The binder covers an arginine-rich face of the ribonuclease P protein component from Actinomycetota, made of parts of two helices, an adjoining loop and nearby strands. The binder is an antibody Fv, numbered sequentially along each chain. All structures and outcomes here are predicted by computation; none is measured.

Target sequence: MIGRIPRRVGFAPFRASRVVRESSLSLRLVTDPAAGGVRVAFSTPKRIGSAVERNRTRRRLRELMRARAERLPHGWYLLQADVGSVDNDWGQLGTTLDRALERALRVSAKPVDATIHETASPV

Starting Fv: VH: EVQLVESGPGLVQPSQSLSITCTVSGFSLSSYSIHWVRQSPGKGLEWLGVIYKNGSASYNAAFISRLSITKDNSKSQVFFKMNSLQPNDTAVYYCDREDPEYYALDYWGQGTLVTVSA VL: DVLMTQSPLSLPVSLGDQASISCRSSQTLLVSDGSDYLEWYLQKPGQSPKLLIYKASNRGYGVPDRFSGSGSGTDFTLKISRVEAEDLGVYYCFQSLFLTKTFGGGTKLEIK

Predicted complex (target, then binder):
């Protein structure tokens, strides 16, 4: 189950986030247990295709995210379709999304200055 | 010294739940993600899931319906729970540390054997 | 799930030989920053696996330089330039790019 980003939250979680660009998709991800779920916004800008193509792509991305939601950490997800996305088949779009998700998860989970804040590592 | 030690029940009856505790030392769970992997003669090494340093978890699709990974940073413990065990879940279960810079499993526990009787 | 196929399944060698182990992924592991999310692990008899190579070609801490990883995309190779007795065991490749991470089936390096 995926949820919408509440209007009161808007874009605020993403201001310090990094964008991960993978082929036909871009993703910003901020992990946050306080989000209460996998909260997703979809962006399909006019440059990627016609209104019909953009709506189809948005529906496909929503379904691909729903299929992954139980495996994903709670947080805020901003998923943008880039040029070429309207031409991807279902499998290719899913693979591209998975690459973007994994890279974004690793970036968002990276410790902030962990070596300064860690007590001694034995090695 | 970095160490991970798995503690589990050894023997489990079919359809019961498995609980394993991974106790870590030499590093903080607030700074490192912990992965779970099992090894069986029939399937070799299987990745089961990860708990990220912020407490969020991600799971292997084949296990998502019956697997839960949680932790308590203050106790330096990670908790692995898997429901509805069957004989083919018999394996050695490992907890592994992910290096936050290289994203590789740089330290593995010794593993704990879990046998699911017929 | 991403299928990881290793070959050979068993590799008999003499000490001092060069050894070469192949790993093929059913999906490309290359991401846009030029990294491949492919790792190699060695499990010696009676031990837990230990990290050898991360991101396809980088040696882990304390790993001898006789180990080298190469390849990109879907095809990867681990080479051991001069096999020593301590190198015997089972070698596993591992992809860490996709949400469900997967190991190869293993390659047993053994004395012939």
């Amino acid at each position: 189950m995926i949820g919408r980003i509440p209007r009161r939250v808007g874009f605020a979680p993403f201001r310090a986030s990094r964008v991960v660009r993978e082929s036909s998709l871009s993703l910003r991800l901020v992990t946050d247990p306080a989000a209460g779920g996998v909260r997703v916004a979809f962006s399909t800008p006019k440059r990627i295709g016609s209104a019909v193509e953009r709506n189809r792509t948005r529906r496909r991305l929503r379904e691909l995210m729903r299929a992954r939601a139980e495996r994903l950490p709670h947080g805020w997800y901003l998923l943008q379709a880039d040029v070429g996305s309207v031409d991807n088949d279902w499998g290719q779009l899913g693979t591209t999304l998975d690459r973007a998700l994994e890279r974004a998860l690793r970036v968002s989970a990276k410790p902030v200055d962990a070596t300064i804040h860690e007590t001694a590592s034995p090695v | 010294e970095v160490q991970l030690v798995e503690s589990g029940p050894g023997l489990v009856q079919p359809s019961q739940s498995l609980s394993i505790t991974c106790t870590v030392s030499g590093f903080s769970l607030s700074s490192y993600s912990i992965h779970w992997v099992r090894q069986s003669p029939g399937k070799g090494l299987e990745w089961l899931g990860v708990i990220y340093k912020n407490g969020s978890a991600s799971y292997n699709a084949a296990f998502i319906s019956r697997l839960s990974i949680t932790k308590d940073n203050s106790k330096s413990q990670v908790f692995f729970k898997m429901n509805s065990l069957q004989p083919n879940d018999t394996a050695v279960y490992y907890c592994d540390r992910e290096d936050p810079e290289y994203y590789a499993l740089d330290y593995w526990g010794q593993g704990t054997l879990v046998t699911v009787s017929a | 799930d991403v299928l990881m196929t290793q070959s050979p399944l068993s590799l008999p060698v003499s000490l001092g030989d060069q050894a070469s182990i192949s790993c093929r992924s059913s999906q490309t592991l290359l991401v846009s920053d030029g990294s491949d999310y492919l790792e190699w692990y060695l499990q010696k008899p009676g031990q837990s696996p230990k990290l050898l190579i991360y991101k396809a070609s980088n040696r882990g801490y304390g790993v001898p330089d006789r180990f080298s990883g190469s390849g990109s995309g879907t095809d990867f190779t681990l080479k051991i330039s001069r096999v020593e007795a301590e190198d015997l065991g089972v070698y596993y490749c591992f992809q860490s790019l996709f949400l469900t991470k997967t190991f190869g089936g293993g390659t047993k390096l053994e004395i012939k």

Binder residues are labelled heavy or light, and unlabelled residues belong to the target. Each mutant is built on and compared with the reference, the best design so far, beginning with the starting Fv.

## Mutant 1

The edits are heavy K53A and Y103P with light S96T and K101Y. Heavy Lys53 rests on Ala109 and heavy Tyr103 on Arg106. Light Ser96 hydrogen-bonds to Arg106 through its backbone, and light Lys101 pairs with Glu102.

The set is predicted to be deleterious. No reliable pose emerges, perhaps because aromatic packing and a salt bridge are removed together.

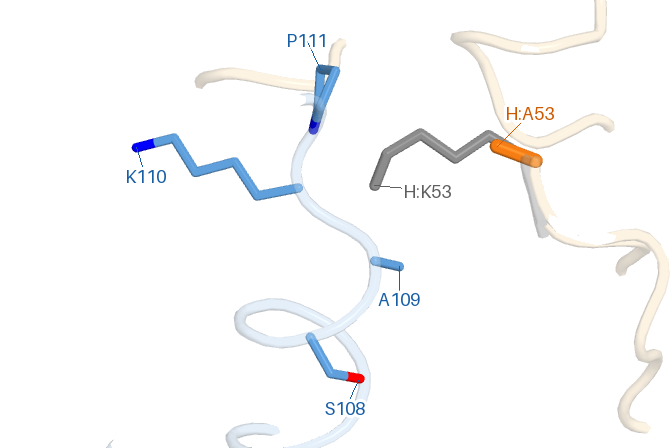
Heavy K53A laid onto the reference pose near Ala109 and Lys110, with the old side chain gray, the new one orange and target residues blue. In every panel, a dashed line is a polar contact in that particular model; the text goes by what most predictions agree on, which may be fewer bonds.

## Mutant 2

Heavy K53A now comes alone, shortening the CDR-H2 lysine that lies against Ala109.

The modelled interface improves, and this becomes the reference. Heavy Ala53 only grazes Ala109, but the pose shifts: heavy Tyr103 packs and hydrogen-bonds with Lys110, and light Gln27 reaches Thr95. Shedding a long, positive side chain probably helps on so basic a surface.

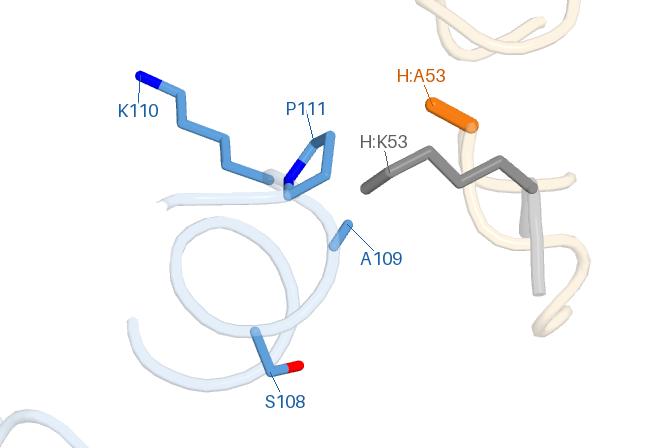
Heavy K53A beside Ser108, Ala109 and Lys110.

## Mutant 3

Heavy S56A and A104Y join light V31A and F98Q. Heavy Ser56 sits on Pro73, while heavy Ala104 has no stable contact. Light Val31 touches Glu22 and Arg103, and light Phe98 covers Thr95, Asp98 and Arg99.

The modelled interface improves greatly, so all four edits carry forward. Heavy Ala56 packs against Thr31 and Pro73, light Ala31 meets Arg99, and light Gln98 hydrogen-bonds to Thr95. Heavy Tyr104 makes no lasting contact. As the Fv repositions, heavy Tyr52 trades Ala109 for Arg106, heavy Tyr59 forms a backbone bond with Arg71, and heavy Tyr103 leaves Lys110. Glutamine may suit its polar patch better than phenylalanine, but credit cannot be divided.

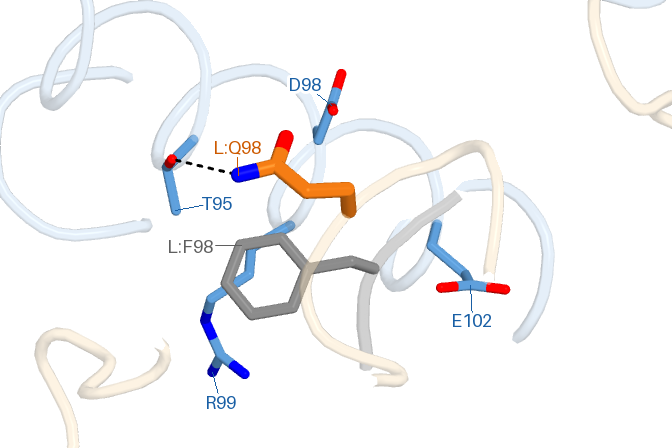
Light F98Q with Thr95, Asp98 and Arg99.

## Mutant 4

This combines heavy N54F and A57T with light Q98K and L99I. Heavy Asn54 hydrogen-bonds to Thr31 and Ser108, and heavy Ala57 skims Arg71, Leu72 and Pro73. Light Gln98 bonds to Thr95, while light Leu99 nestles among Arg68, Arg71, Leu72 and Asp98.

It is predicted to be strongly deleterious, and the Fv cannot be placed with confidence. Phenylalanine cannot supply asparagine's hydrogen bonds, and isoleucine's earlier branching may fit the leucine site poorly.

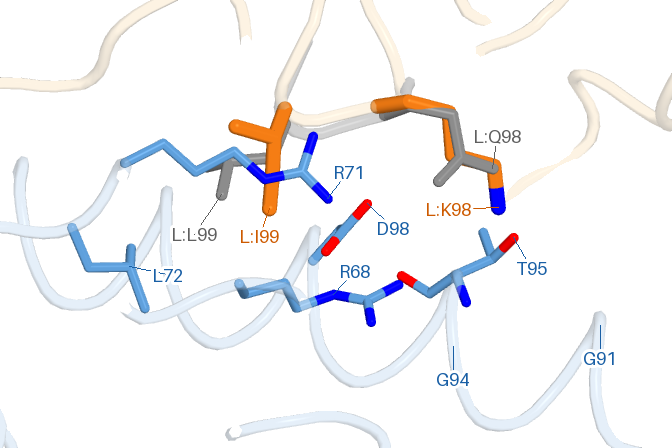
Light L99I and Q98K laid onto the reference pose near Arg68, Leu72, Thr95 and Asp98.

## Mutant 5

Heavy Y59L and Y103K accompany light Y37F. Heavy Tyr59 has its backbone bond to Arg71, heavy Tyr103 lies on Arg106, and light Tyr37 both packs and hydrogen-bonds with Arg99.

Here the modelled interface deteriorates. Light Phe37 keeps the packing without the bond, heavy Lys103 puts positive charge beside Arg106, and heavy Leu59 only brushes Arg71. In the shifted pose, light Asp1 pairs with Arg71, but CDR-H2 releases Thr31 and Pro73. The repulsion and missing hydroxyl are plausible costs.

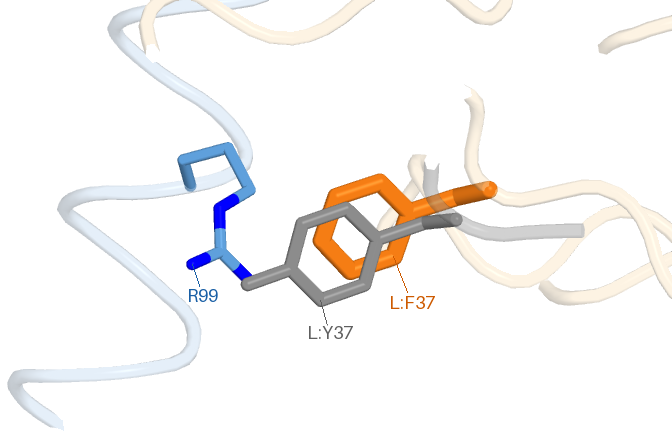
Light Y37F next to Arg99.

## Mutant 6

The edits are heavy S30I and light Y37E, S96K and L99E. Heavy Ser30 has no regular partner. Light Tyr37 holds Arg99, light Ser96 grazes Glu102, and light Leu99 packs by Leu72 and Asp98.

The modelled interface deteriorates severely, leaving no trustworthy pose. Although glutamates look attractive against a basic target, one here replaces hydrophobic packing with a charge near Asp98, which may be costly.

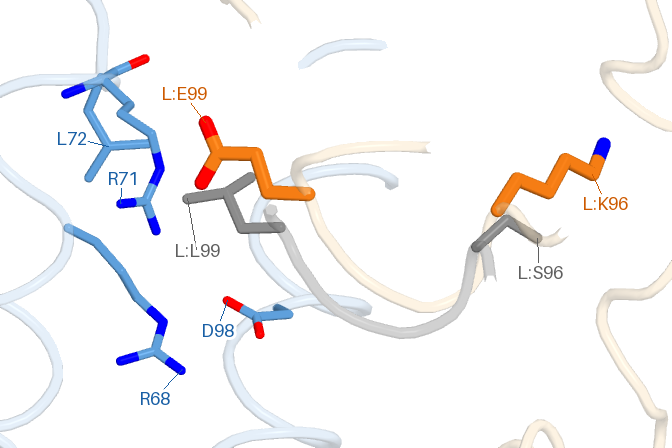
Light L99E and S96K near Arg68, Arg71, Leu72 and Asp98.

## Mutant 7

Heavy A57T and light Q98K return, this time with heavy E98L. Heavy Ala57 skims the Arg71 to Pro73 stretch, light Gln98 bonds to Thr95, and heavy Glu98 forms a salt bridge with Arg106.

This combination is predicted to be highly deleterious. Heavy Leu98 touches Arg106 but cannot balance its charge. Light Lys98 keeps the Thr95 bond and pairs with Asp98, yet sits near Arg68. Heavy Thr57 adds nothing, and the pose moves, breaking backbone bonds to Arg71 and Asp98. The lost Arg106 bridge is a likely contributor.

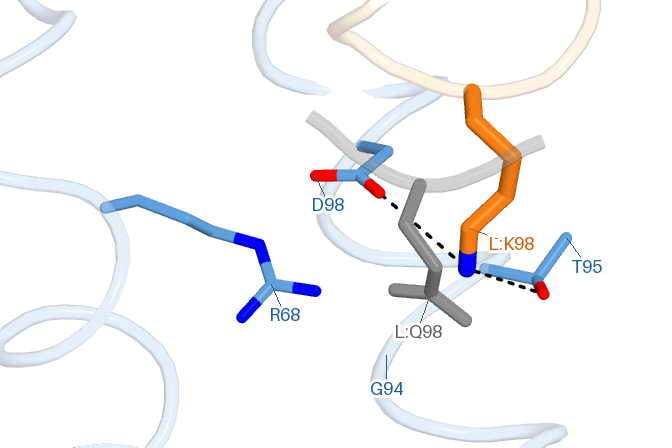
Light Q98K among Arg68, Thr95 and Asp98.

## Mutant 8

The sole edit is heavy Y52L, replacing a ring that lies against Leu105 and Arg106.

The modelled interface deteriorates sharply. Heavy Leu52 keeps Leu105 but exchanges Arg106 for Ala109, and the displaced Fv loses hydrogen bonds to Arg71 and Thr95. Tyrosine's broad ring can serve both a leucine and an arginine, so it probably helps set the whole pose.

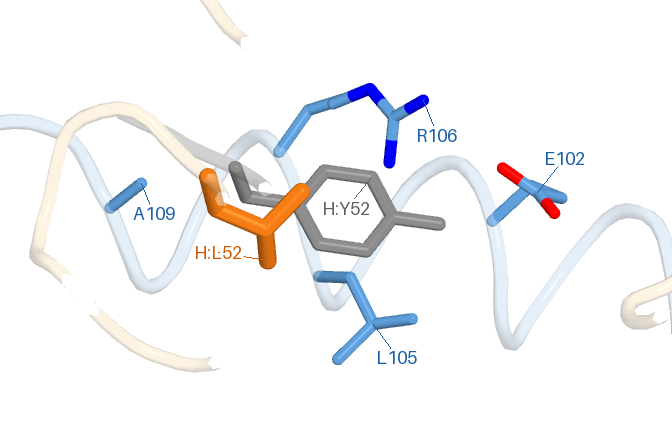
Heavy Y52L with Leu105, Arg106 and Ala109.

## Mutant 9

Heavy A53R and A57L come with light D33Q. Heavy Ala53 and Ala57 lightly touch Ala109 and the Pro73 loop, respectively, and light Asp33 forms a salt bridge with Arg99.

The mutant is predicted to be very deleterious, with no dependable pose. Restoring a long cation at heavy 53 may undo the benefit of mutant 2, though added bulk and the removed acid could also matter.

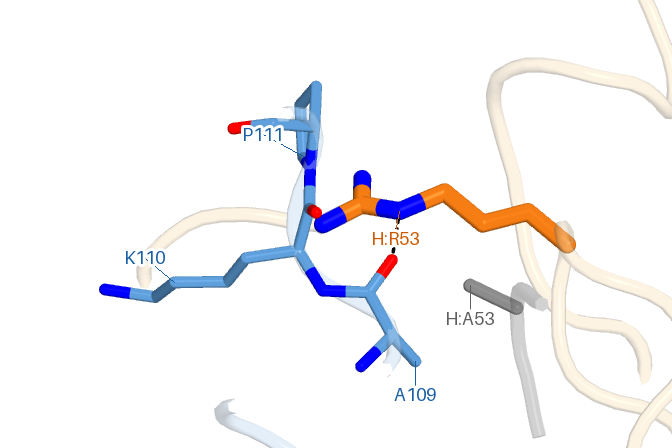
Heavy A53R near Ala109, Lys110 and Pro111.

## Mutant 10

Heavy Y59K changes a residue whose backbone bonds to the backbone of Arg71.

The edit is predicted to be neutral and is not kept. Heavy Lys59 makes the same bond, which needs no particular side-chain group.

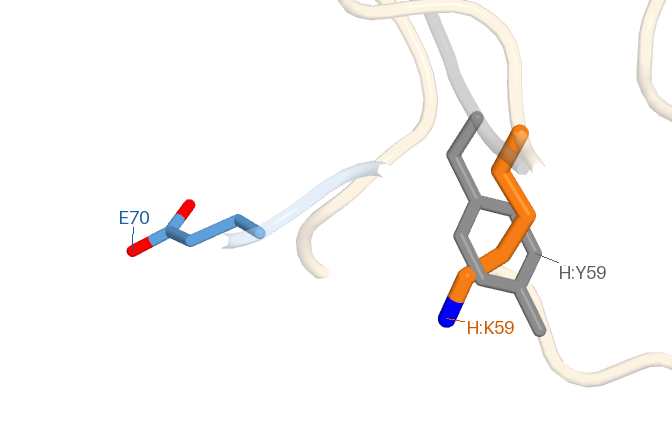
Heavy Y59K with Glu70.

## Mutant 11

Heavy A53L and A57M are combined with light Y37S and L97M. The heavy alanines graze Ala109 and the Pro73 loop. Light Tyr37 bonds to Arg99, and light Leu97 rests on Thr95 and Arg99.

A large deterioration of the modelled interface follows. Heavy Leu53 gains packing on Ala109 and Lys110, and light Met97 preserves leucine's contacts. However, light Ser37 scarcely reaches Arg99, heavy Met57 only brushes Pro73, and the backbone bond from heavy Tyr59 disappears. Serine is probably too short to replace tyrosine.

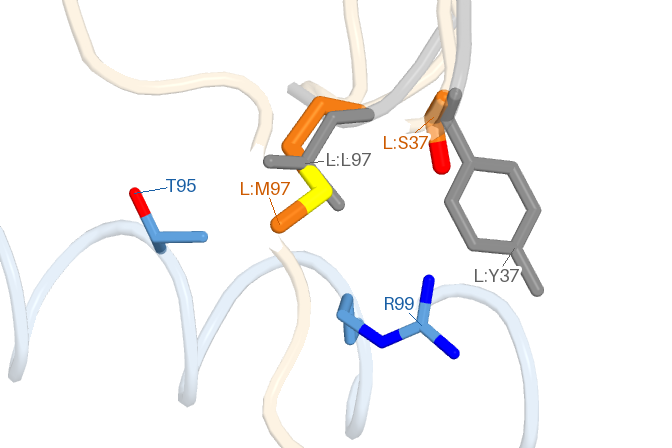
Light L97M and Y37S beside Thr95 and Arg99.

## Mutant 12

Heavy Y59K is retried with heavy H35D and D99E. Heavy Tyr59 has the Arg71 backbone bond, while heavy His35 and Asp99 have no consistent target contact.

The trio is predicted to be beneficial and becomes the reference. Heavy Asp35 and Glu99 also stay off the target, and heavy Lys59 merely grazes Arg71. With a shift in pose, heavy Glu98 packs against Arg106 and moves away from like-charged Glu102, which light Leu99 now touches. Light Asp33 loses its Arg99 bridge. The gain seems indirect, perhaps through reshaping of CDR-H3.

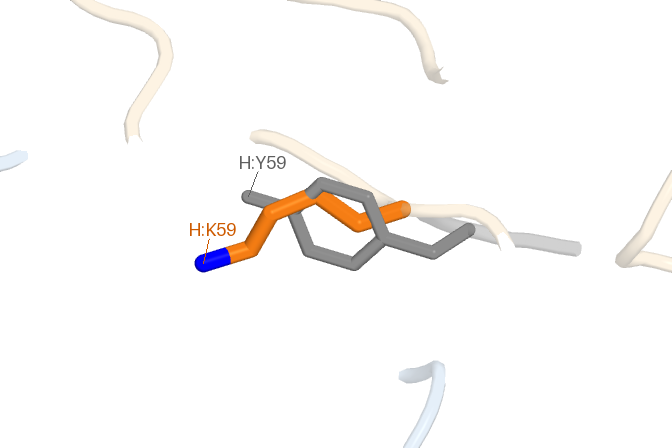
Heavy Y59K, with no target residue close enough to draw.

## Mutant 13

Heavy K59Y restores tyrosine where lysine now just brushes Arg71.

The modelled interface is essentially unchanged, so lysine stays. Heavy Tyr59 is equally peripheral, although heavy Tyr103 picks up Arg103. Together with mutant 10, this points to heavy H35D, D99E or both as the source of the preceding gain.

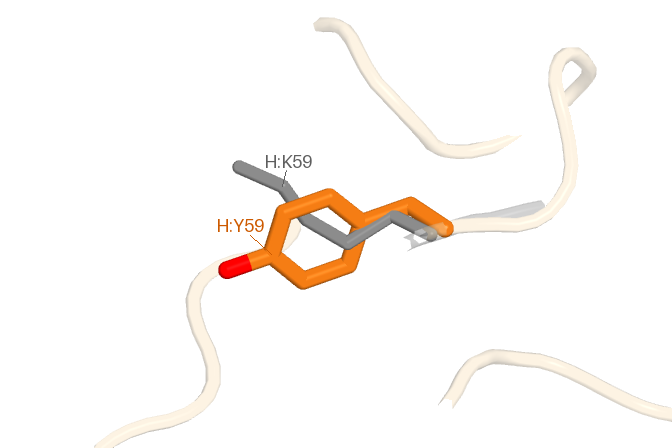
Heavy K59Y, with no target residue within drawing range.

## Mutant 14

Light L30N alters a CDR-L1 leucine in glancing contact with Thr95.

This is predicted to be neutral, and the reference stands. Light Asn30 is just as marginal, which probably explains the tolerance. Heavy Glu98 loses its packing on Arg106 without evident cost.

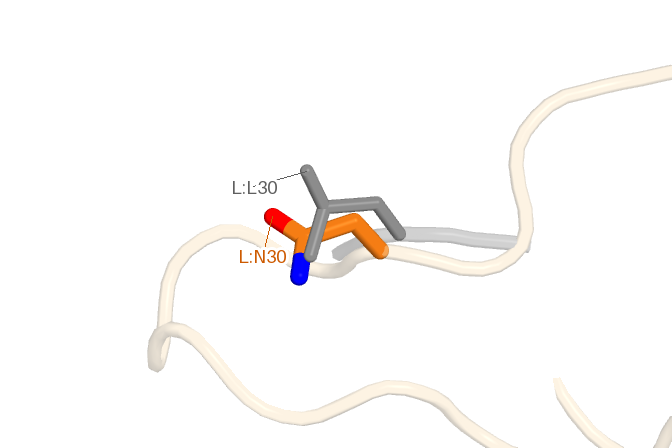
Light L30N, with no target residue near enough to show.

## Mutant 15

Heavy G55S accompanies light Y37I and K101L. Heavy Gly55 has no steady partner, light Tyr37 bonds to Arg99, and light Lys101 pairs with Glu102.

The modelled interface deteriorates markedly. Light Ile37 packs on Arg99 without bonding, light Leu101 hardly reaches Glu102, and heavy Ser55 finds no partner. Light Thr100 gains a bond to Arg71, but packing on Arg99, Glu102 and Arg106 thins elsewhere. Replacing polar anchors with hydrocarbon is the likely problem.

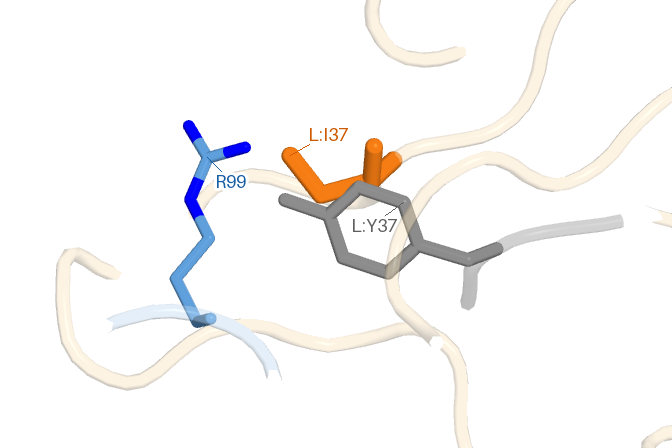
Light Y37I against Arg99.

## Mutant 16

The edits are heavy Y52Q and light D33G, Y37R and L97A. Heavy Tyr52 covers Leu105 and Arg106. Light Asp33 grazes Glu22 and Arg99, light Tyr37 bonds to Arg99, and light Leu97 packs on Thr95 and Arg99.

Together they are predicted to be strongly deleterious. Heavy Gln52 bonds to Arg106 but gives up Leu105. Light Arg37 turns to pair with Glu102, close to like-charged Arg106, while light Gly33 and Ala97 offer little or no contact. The Fv shifts, and heavy Ser58 loses its Arg71 bond. The new polar links apparently cannot replace the packing.

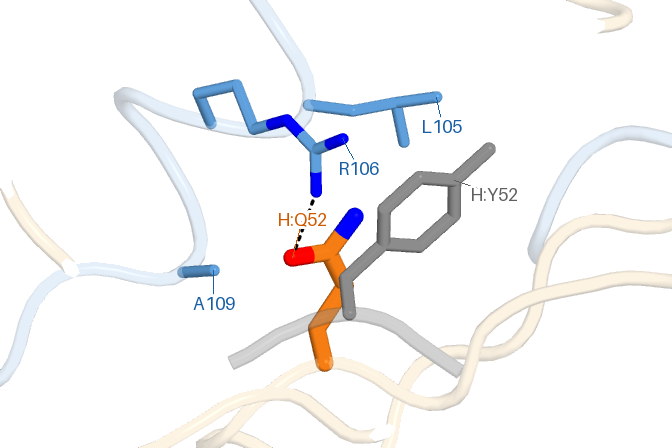
Heavy Y52Q near Leu105, Arg106 and Ala109.

## Mutant 17

Heavy G55T and Y103S come with light S96D. Heavy Gly55 lacks a stable contact, heavy Tyr103 spans Glu102 and Arg106, and light Ser96 skims Glu102.

The modelled interface deteriorates substantially. In an altered pose, heavy Ser103 bonds to Arg106 but loses the ring's packing, light Asp96 sits near Glu102, and heavy Thr55 remains unengaged. Lost aromatic cover and repulsion between acids could both contribute.

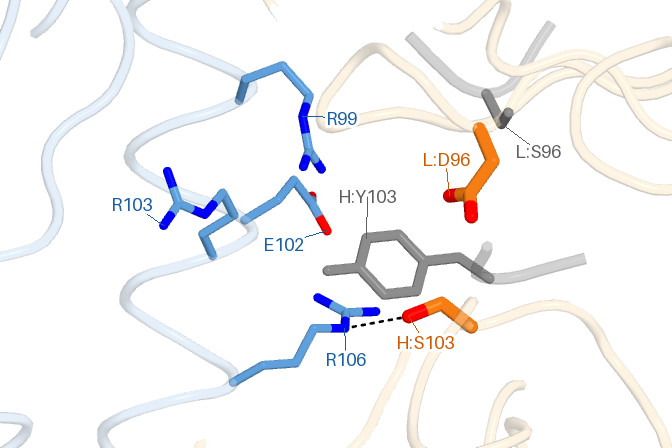
Heavy Y103S and light S96D around Glu102 and Arg106.

## What this target wants

The best design is mutant 12, carrying heavy H35D, K53A, S56A, Y59K, D99E and A104Y with light V31A and F98Q. Its modelled interface is confidently placed and greatly improved over the start.

Final Fv: VH: EVQLVESGPGLVQPSQSLSITCTVSGFSLSSYSIDWVRQSPGKGLEWLGVIYANGAASKNAAFISRLSITKDNSKSQVFFKMNSLQPNDTAVYYCDREEPEYYYLDYWGQGTLVTVSA VL: DVLMTQSPLSLPVSLGDQASISCRSSQTLLASDGSDYLEWYLQKPGQSPKLLIYKASNRGYGVPDRFSGSGSGTDFTLKISRVEAEDLGVYYCFQSLQLTKTFGGGTKLEIK

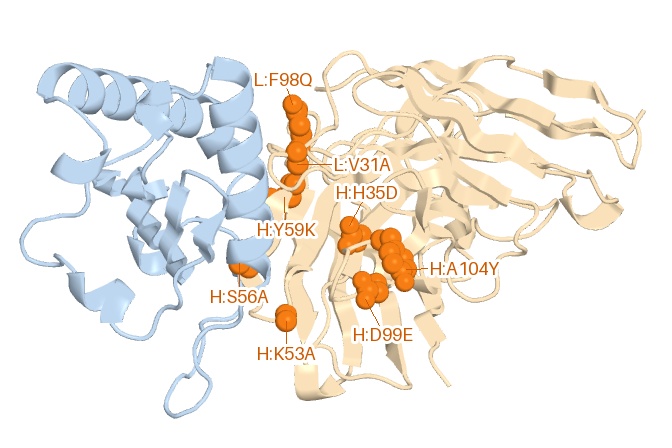
The final complex, with the target pale blue, the binder pale orange and side chains that differ from the start as orange spheres.

The predictions favor tyrosines against the arginines of the main contact helix: heavy Tyr52 on Leu105 and Arg106, heavy Tyr103 on Glu102 and Arg106, and light Tyr37 hydrogen-bonded to Arg99. Only heavy Tyr52 is tested alone; the others rest on combined edits. They also favor local charge matching, with heavy Glu98 opposite Arg106 and light Lys101 opposite Glu102.

Hydrophobic packing comes from light Leu97 on Thr95 and Arg99, and from light Leu99 by Leu72 and Leu101. CDR-H2 appears to suit small residues, with alanines at heavy 53, 56 and 57, while heavy Asn54 and Ser58 hydrogen-bond to Thr31 and the Arg71 backbone. Heavy 59 accepts tyrosine or lysine, and light 30 accepts leucine or asparagine.

The predictions argue against removing the interface tyrosines and, more tentatively, against enlarging heavy 53, 55 or 57, or placing cations beside Arg106 and acids beside Asp98 or Glu102. A new hydrogen bond or salt bridge does not by itself signal a better modelled interface, so check what packing it displaces and how the whole pose responds.